# Tuning a helical minibinder against plant SUMO

The starting design is an 83-residue minibinder that lays two helices against a green plant's small ubiquitin-related modifier (SUMO).

Target sequence: MTNLPSAATTPVVEKKPAVHESSHVNLKVKSQDGTETPFKIKWTSPLEVLMREYCTQMSLELNSIVFLLDGRPIRAHQTPDQLEMEDGDLIDAMLHQTGGAII

Starting binder: DDEDRRLRRLERRIDRLARRIIQLLNEINRLRRELNRTDDADRRRYLRSEAALEIIYLVFAIRSFIEAQNQYREAAREIAAAQ

Modelled complex:
């Protein structure tokens, strides 16, 4: 077999090329007051990186915030790639009031 | 082109959000049914707390769904104007 034509017949390739062209994805975190904070992280980076940075900027403890992607809680180990996020996706940051700890 | 790719991305997101909303409604109904068959006070308190949390997730999903639909309509208008 001297050479093969491109693998264009592989069905999944046309759905991913633009995502893999950039190593980073632009995301936004929206607080409950409506403020949006931009973040840029690698597609393969655990979202813990974004979560910790957000909490540091807001002077909040990491365990006081639930981060939601389209109403789904995000876990720290998950990556944008695993969650099939897209550039410009919005993450909601919700204050977690457990047992009236907010006073 | 770029606008067509944006429309397809928004269509996929709207579809995911619709499925997520149905999933959340089903889970809330499951919790409601469990509540109806449970008399233990501690278990009932737990189930109410879980249901309240699922309802909050539902509210965020619905807001995201509405926003995605608005973005889709805007993008579609831009494509039509460029045709």
């Amino acid at each position: 077999m001297t050479n093969l034509p491109s693998a264009a017949t592989t069905p999944v390739v046309e759905k991913k090329p633009a995502v893999h062209e950039s190593s980073h994805v632009n995301l936004k975190v929206k607080s409950q007051d409506g403020t949006e904070t931009p973040f840029k992280i690698k597609w393969t980076s655990p979202l813990e990186v974004l979560m910790r940075e957000y909490c540091t900027q807001m002077s909040l403890e990491l365990n006081s915030i639930v981060f939601l992607l389209d109403g789904r809680p995000i876990r720290a180990h998950q990556t944008p790639d695993q969650l099939e996020m897209e550039d410009g996706d919005l993450i909601d940051a919700m204050l977690h009031q457990t047992g009236g700890a907010i006073i | 082109d770029d606008e067509d790719r944006r429309l397809r991305r928004l269509e996929r997101r709207i579809d995911r959000l619709a499925r997520r909303i149905i999933q959340l409604l089903n889970e809330i109904n499951r919790l409601r049914r469990e509540l109806n068959r449970t008399d233990d006070a501690d278990r009932r308190r737990y189930l109410r707390s879980e249901a309240a949390l699922e309802i909050i997730y539902l509210v965020f999903a619905i807001r995201s769904f509405i926003e995605a639909q608005n973005q889709y309509r805007e993008a579609a208008r831009e494509i039509a104007a460029a045709q």

The binder's first helix follows the target's loops. Its Arg9 rests against target Glu86, Arg13 and Leu17 meet target Asp70, and Arg20 reaches target Gly71 and Arg72. On the second helix, Ile56, Tyr57 and Phe60 cover a patch around target strand residues Leu68 and Met94, while Arg63 pairs with target Asp92.

Each variant is built on the running best and compared with it. All structures and outcomes here come from computation, with nothing measured by experiment.

## 1. Position 20

Consider arginine 20 to glutamate, on the first helix. Relative to the starting design, predicted affinity is sharply lowered. The arginine hydrogen-bonds to the backbone of target Gly71 and lies against target Arg72. Glutamate cannot donate that bond and brings negative charge toward an acidic loop, which may explain why the variant has no reliable placement.

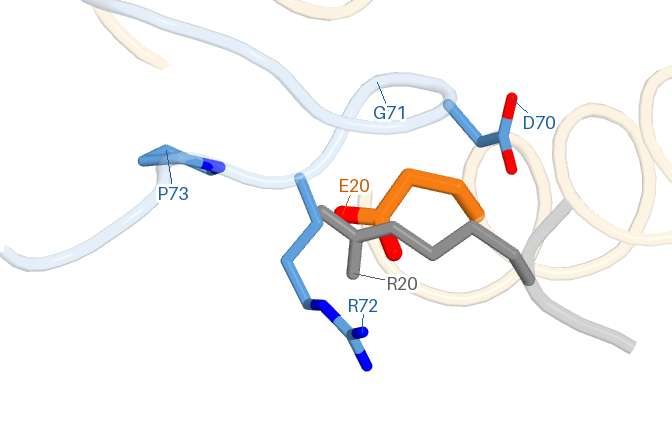
Arginine 20 (gray) to glutamate (orange), with target Asp70, Gly71, Arg72 and Pro73 in blue. The close-ups each come from a single predicted structure, whose polar contacts are dashed; a bond that most other predictions lack is treated as absent in the text.

## 2. Position 57

If we change tyrosine 57 to threonine, on the second helix, binding is predicted to be poorer. The tyrosine covers target Leu68 and Pro73. Threonine is probably too short to reach this nonpolar pair, though its position is too uncertain to tell.

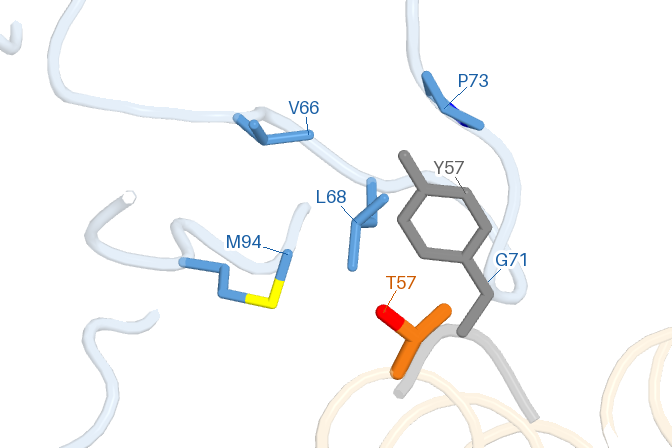
Tyrosine 57 to threonine, with target Leu68 and Pro73.

## 3. Position 64

With serine 64 to threonine in place, the modelled binder underperforms the running best. This second-helix serine only grazes target Asp70, while threonine also brushes target Asp92. The binder shifts, perhaps to accommodate the extra methyl group.

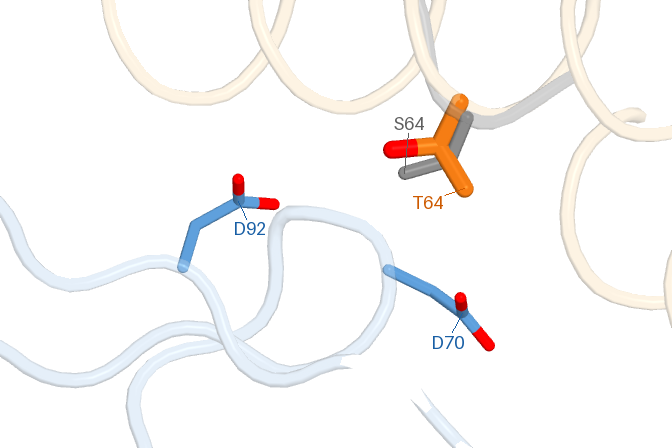
Serine 64 to threonine, with target Asp70 and Asp92.

## 4. Position 49

Predicted affinity for the serine 49 to asparagine variant stays about the same. Neither side chain keeps a contact with the target from this second-helix site, and the starting design remains the running best.

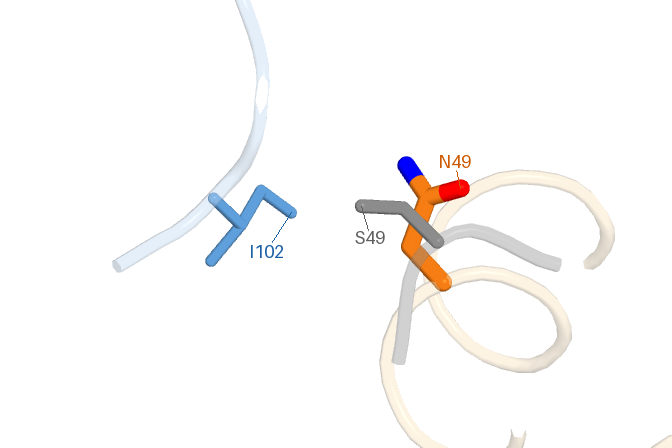
Serine 49 to asparagine, with target Ile102.

## 5. Positions 17, 23 and 38

In the variant combining leucine 17 to isoleucine, glutamine 23 to glutamate and threonine 38 to glutamate, computed binding is much stronger than in the running best. On the first helix, Ile17 rests against target Asp70 just as leucine does, while Glu23 makes a salt bridge to target Arg72 that neutral glutamine cannot. Position 38, in a binder loop, stays out of contact. The new charge pair is a plausible cause, but this variant cannot separate the three replacements. All are carried forward.

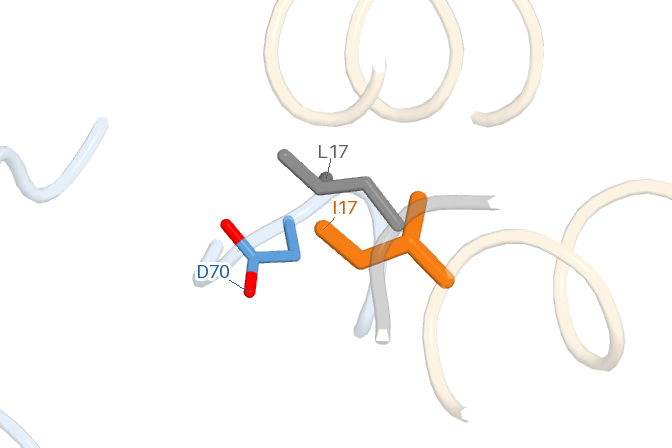
Leucine 17 to isoleucine, with target Asp70.

## 6. Positions 56, 63 and 64

Consider isoleucine 56 to glutamate, arginine 63 to lysine and serine 64 to tyrosine, all on the second helix. Predicted affinity falls far below the running best. Glu56 gives up nonpolar contact with target Met94, and Lys63, though still positive, loses the salt bridge to target Asp92. Ser64 hydrogen-bonds to target Asp70 in the running best; tyrosine touches both aspartates and bonds to Asp92 instead. The binder shifts and its first-helix salt bridges rearrange, so no single replacement can take the blame.

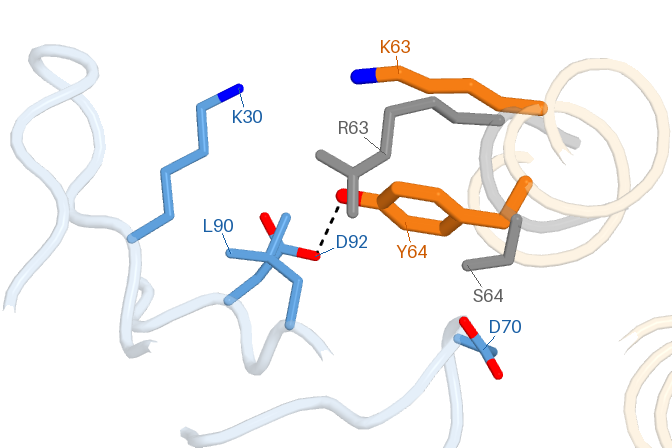
Serine 64 to tyrosine and arginine 63 to lysine, with target Lys30, Asp70 and Asp92.

## 7. Positions 50, 53 and 63

If we change glutamate 50 to asparagine, leucine 53 to alanine and arginine 63 to tyrosine, binding is expected to be far poorer. On the second helix, position 50 makes no lasting contact either way, Ala53 loses a light touch on target Met94, and Tyr63 lets go of target Asp92. The binder moves, and new first-helix salt bridges apparently fail to compensate.

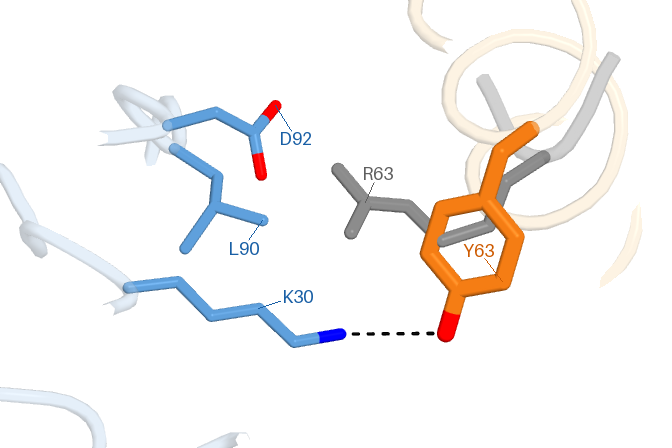
Arginine 63 to tyrosine, with target Lys30, Leu90 and Asp92.

## 8. Positions 16, 60 and 63

With arginine 16 to phenylalanine, phenylalanine 60 to valine and arginine 63 to histidine in place, the binder is predicted to trail the running best by a wide margin. Position 16 trades a salt bridge with target Glu84 for contact with target Arg72. Val60 keeps target Leu68 and Asp92 but exchanges Met94 for Gly71, and His63 only skims target Lys30, with no bridge to Asp92. As the binder shifts, its Glu23 also parts from target Arg72. The lost charge pairs may together explain the drop.

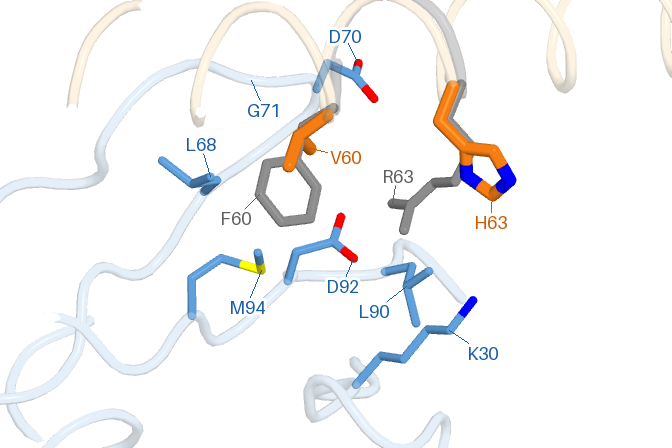
Phenylalanine 60 to valine and arginine 63 to histidine, with target Lys30, Leu68, Asp92 and Met94.

## 9. Position 57

Predicted affinity for the tyrosine 57 to methionine variant goes up. Methionine covers the same target residues, Leu68 and Pro73. Elsewhere, binder Arg12 gains a salt bridge to target Glu84 and binder Arg20 settles against target Gly71, while binder Arg9 loses its packing against target Glu86. Methionine may offer the reach that threonine lacks, with more flexibility than a ring. This becomes the running best.

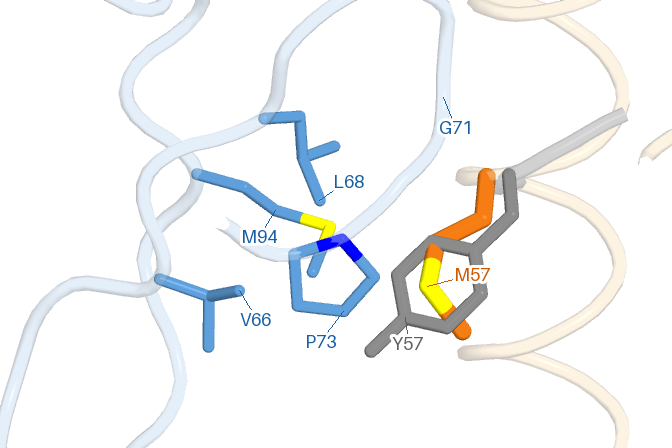
Tyrosine 57 to methionine, with target Leu68 and Pro73.

## 10. Position 23

In the glutamate 23 to isoleucine variant, modelled binding is weaker than in the running best. The salt bridge to target Arg72 disappears, and binder Arg16 now sits near that like charge. The recently gained contacts of binder Arg12 and Arg20 go too. This lone replacement supports the idea that Glu23 contributes through its charge.

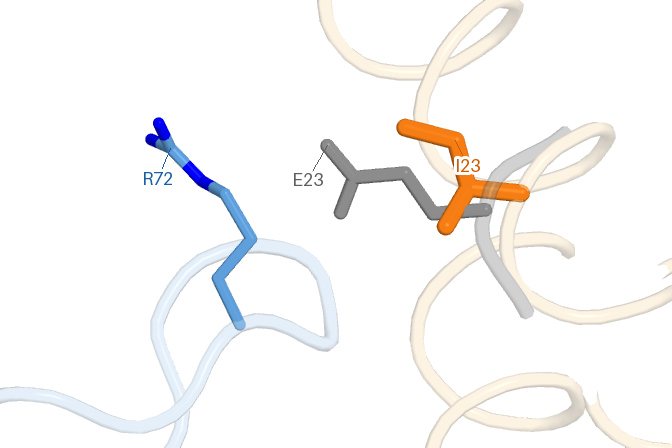
Glutamate 23 to isoleucine, with target Arg72.

## 11. Position 53

Consider leucine 53 to phenylalanine. Relative to the running best, predicted affinity is essentially unchanged. Leucine lies against target Met94, and the larger ring also reaches target Val66 and His96. The added contact brings no evident benefit, so leucine stays.

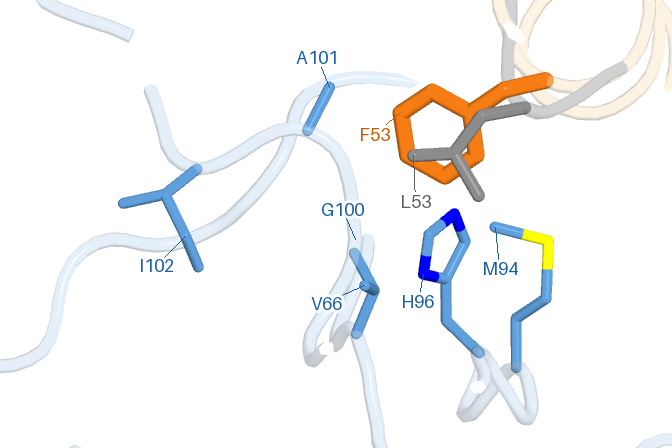
Leucine 53 to phenylalanine, with target Val66, Met94 and His96.

## 12. Position 16

If we change arginine 16 to glycine, binding is expected to be comparable. The salt bridge to target Glu84 goes and the binder shifts, but a backbone hydrogen bond to target Arg72 survives. The side chain seems dispensable, perhaps because binder Arg12 also pairs with Glu84. The running best keeps its arginine.

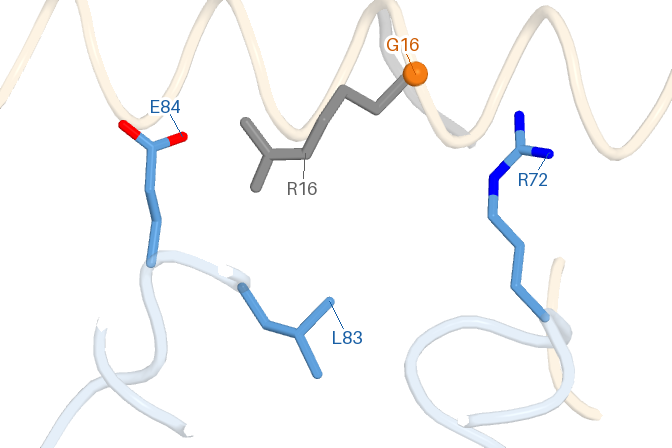
Arginine 16 to glycine, with target Arg72, Leu83 and Glu84.

## 13. Position 61

With alanine 61 to arginine in place, the binder is predicted to fall far short of the running best. This second-helix alanine lightly touches target Asp70 and Gly71. An arginine near an aspartate sounds attractive, yet no dependable arrangement emerges, probably because there is too little room.

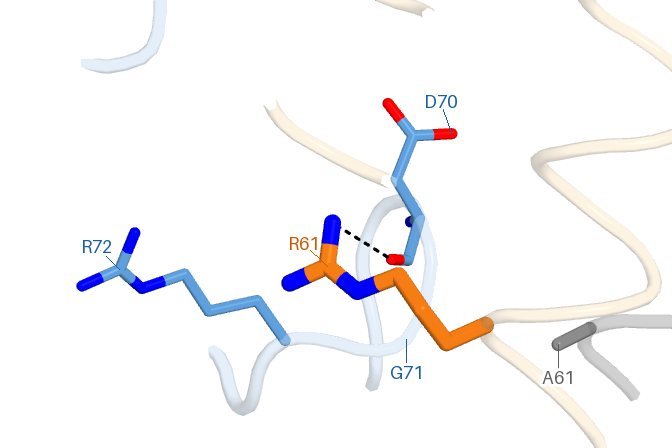
Alanine 61 to arginine, with target Asp70, Gly71 and Arg72.

## 14. Positions 12, 23 and 52

Predicted affinity for the variant with arginine 12 to glutamate, glutamate 23 to aspartate and alanine 52 to glutamate goes down. Reversing the charge at 12 breaks its bridge to target Glu84, and the shorter Asp23 misses target Arg72. Position 52 remains out of contact. Binder Arg16 also loses Glu84, and binder Arg20 no longer nestles against target Gly71. Any of these losses could contribute.

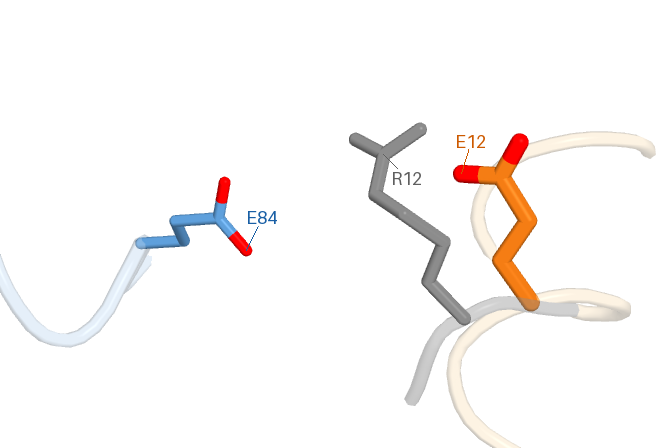
Arginine 12 to glutamate, with target Glu84.

## 15. Position 49

In the serine 49 to glutamate variant, computed binding is about as strong as in the running best. Like serine and asparagine, glutamate finds no lasting partner on the target, suggesting a tolerant position. Serine stays.

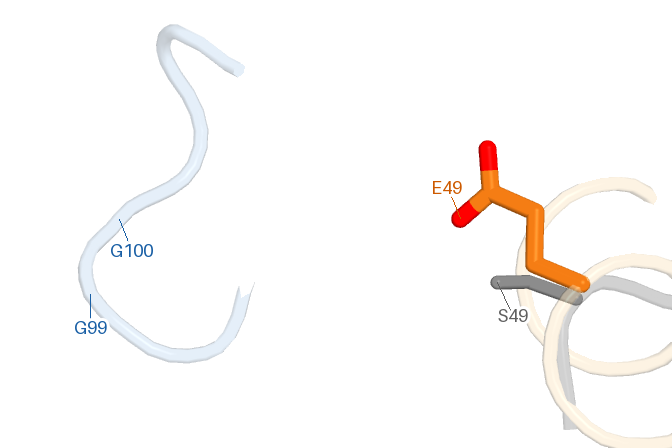
Serine 49 to glutamate, with target Gly99 and Gly100.

## 16. Positions 6, 53 and 63

Consider arginine 6 to leucine, leucine 53 to tyrosine and arginine 63 to valine. Relative to the running best, predicted affinity is greatly lowered. Beforehand, binder Arg6 has no regular partner, Leu53 meets target Met94 and Arg63 pairs with target Asp92. The variant cannot be placed reliably. Every variant lacking Arg63 has fared badly, which implicates its salt bridge, although each carries other replacements too.

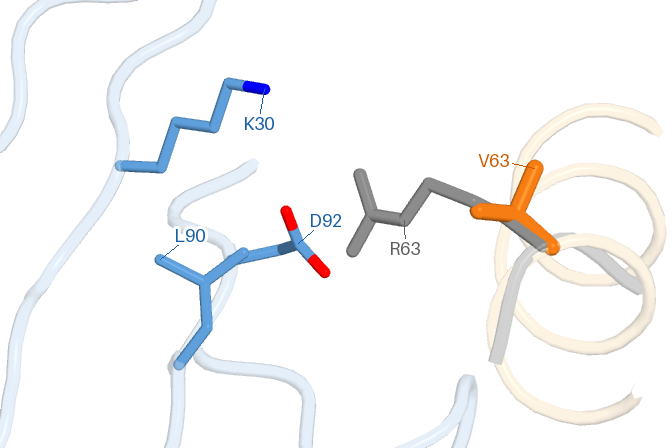
Arginine 63 to valine, overlaid on the earlier design's pose, with target Lys30, Leu90 and Asp92.

## 17. Position 60

If we change phenylalanine 60 to leucine, binding is predicted to be better. Leucine stays against target Asp92 but gives up target Leu68, while binder Arg13 gains a salt bridge to target Asp89. The local contacts alone do not explain the gain; a smaller side chain may let the helices seat more comfortably. Leu60 is carried forward.

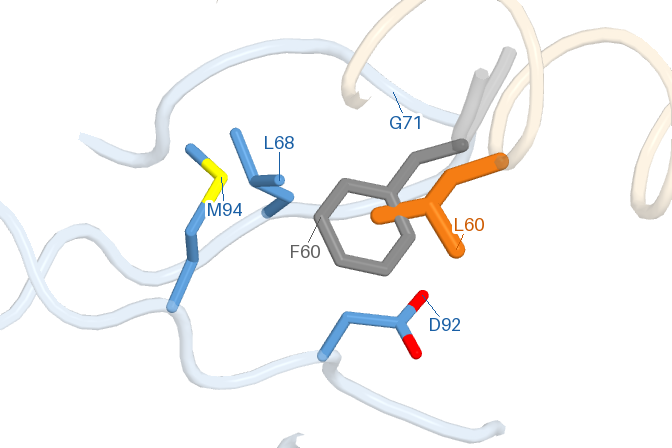
Phenylalanine 60 to leucine, with target Leu68, Asp92 and Met94.

## 18. Position 20

With arginine 20 to valine in place, the modelled binder greatly underperforms the running best. Valine still touches target Arg72 and removes a close pairing of like charges, but loses the hydrogen bond and packing with target Gly71. The binder shifts, and its Arg12 and Arg13 separate from target Glu84 and Asp89. As with glutamate, the missing bond to the target's backbone is a likely cause.

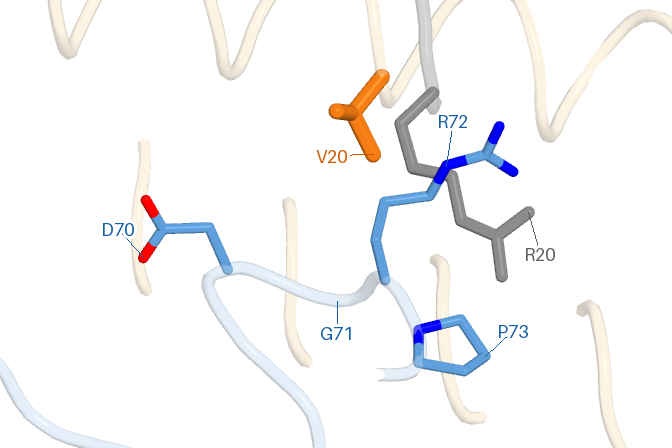
Arginine 20 to valine, with target Gly71 and Arg72.

## 19. Position 61

Predicted affinity for the alanine 61 to arginine variant, now with leucine at 60, goes down steeply. Alanine's glancing contact with target Asp70 and Gly71 again gives way to an uncertain placement. A smaller neighbor apparently does not make room for arginine.

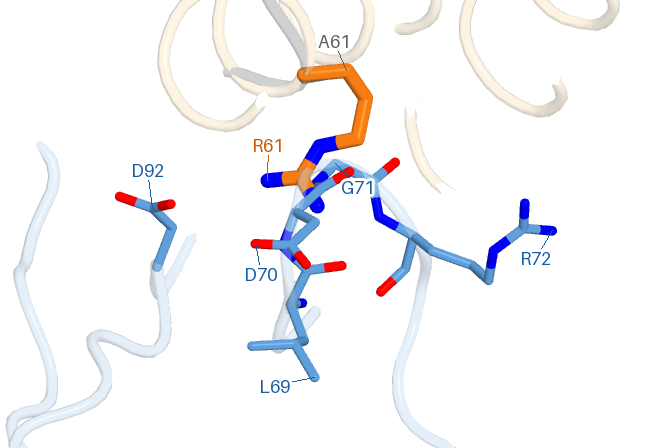
Alanine 61 to arginine, overlaid on the earlier design's pose, with target Asp70, Gly71 and Arg72.

## The final design

Variant 17 is the overall best, with a confidently modelled interface and far better predicted binding than the start. It carries leucine 17 to isoleucine, glutamine 23 to glutamate, threonine 38 to glutamate, tyrosine 57 to methionine and phenylalanine 60 to leucine.

Final binder: DDEDRRLRRLERRIDRIARRIIELLNEINRLRRELNREDDADRRRYLRSEAALEIIMLVLAIRSFIEAQNQYREAAREIAAAQ

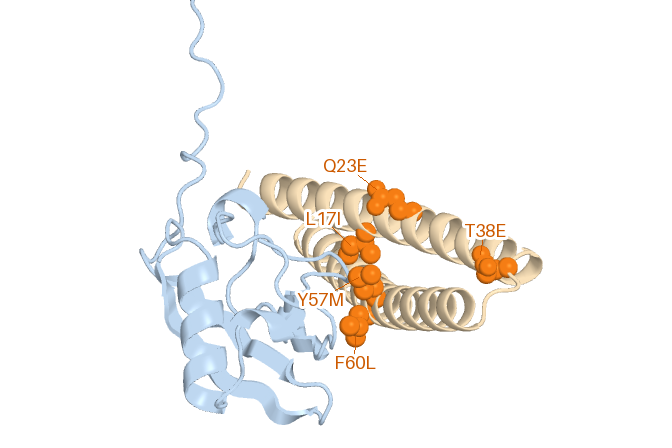
The final complex, with the target pale blue, the binder pale orange and side chains that differ from the start as orange spheres.

## What this target wants

Along the first helix, the predictions favor arginines at 9, 12 and 13, facing the target's acidic Asp70, Glu84, Glu86 and Asp89. Single replacements give the clearest support to binder Arg20, which bonds to the backbone of target Gly71, and binder Glu23, which has the charge and length to pair with target Arg72.

Along the second helix, they favor nonpolar side chains at 53 and 56 over target Met94, methionine at 57 over target Leu68 and Pro73, and leucine at 60. Arginine at 63 appears valuable against target Asp92, though it is never tested alone. Beside target Asp70, the small binder residues Ala61 and Ser64 are preferred.

Position 49 tolerates the replacements tried, as do 16 with glycine and 53 with phenylalanine. The predictions argue against removing Arg20, losing the charge at 23, putting a short polar residue at 57, or adding bulk at 61 and 64.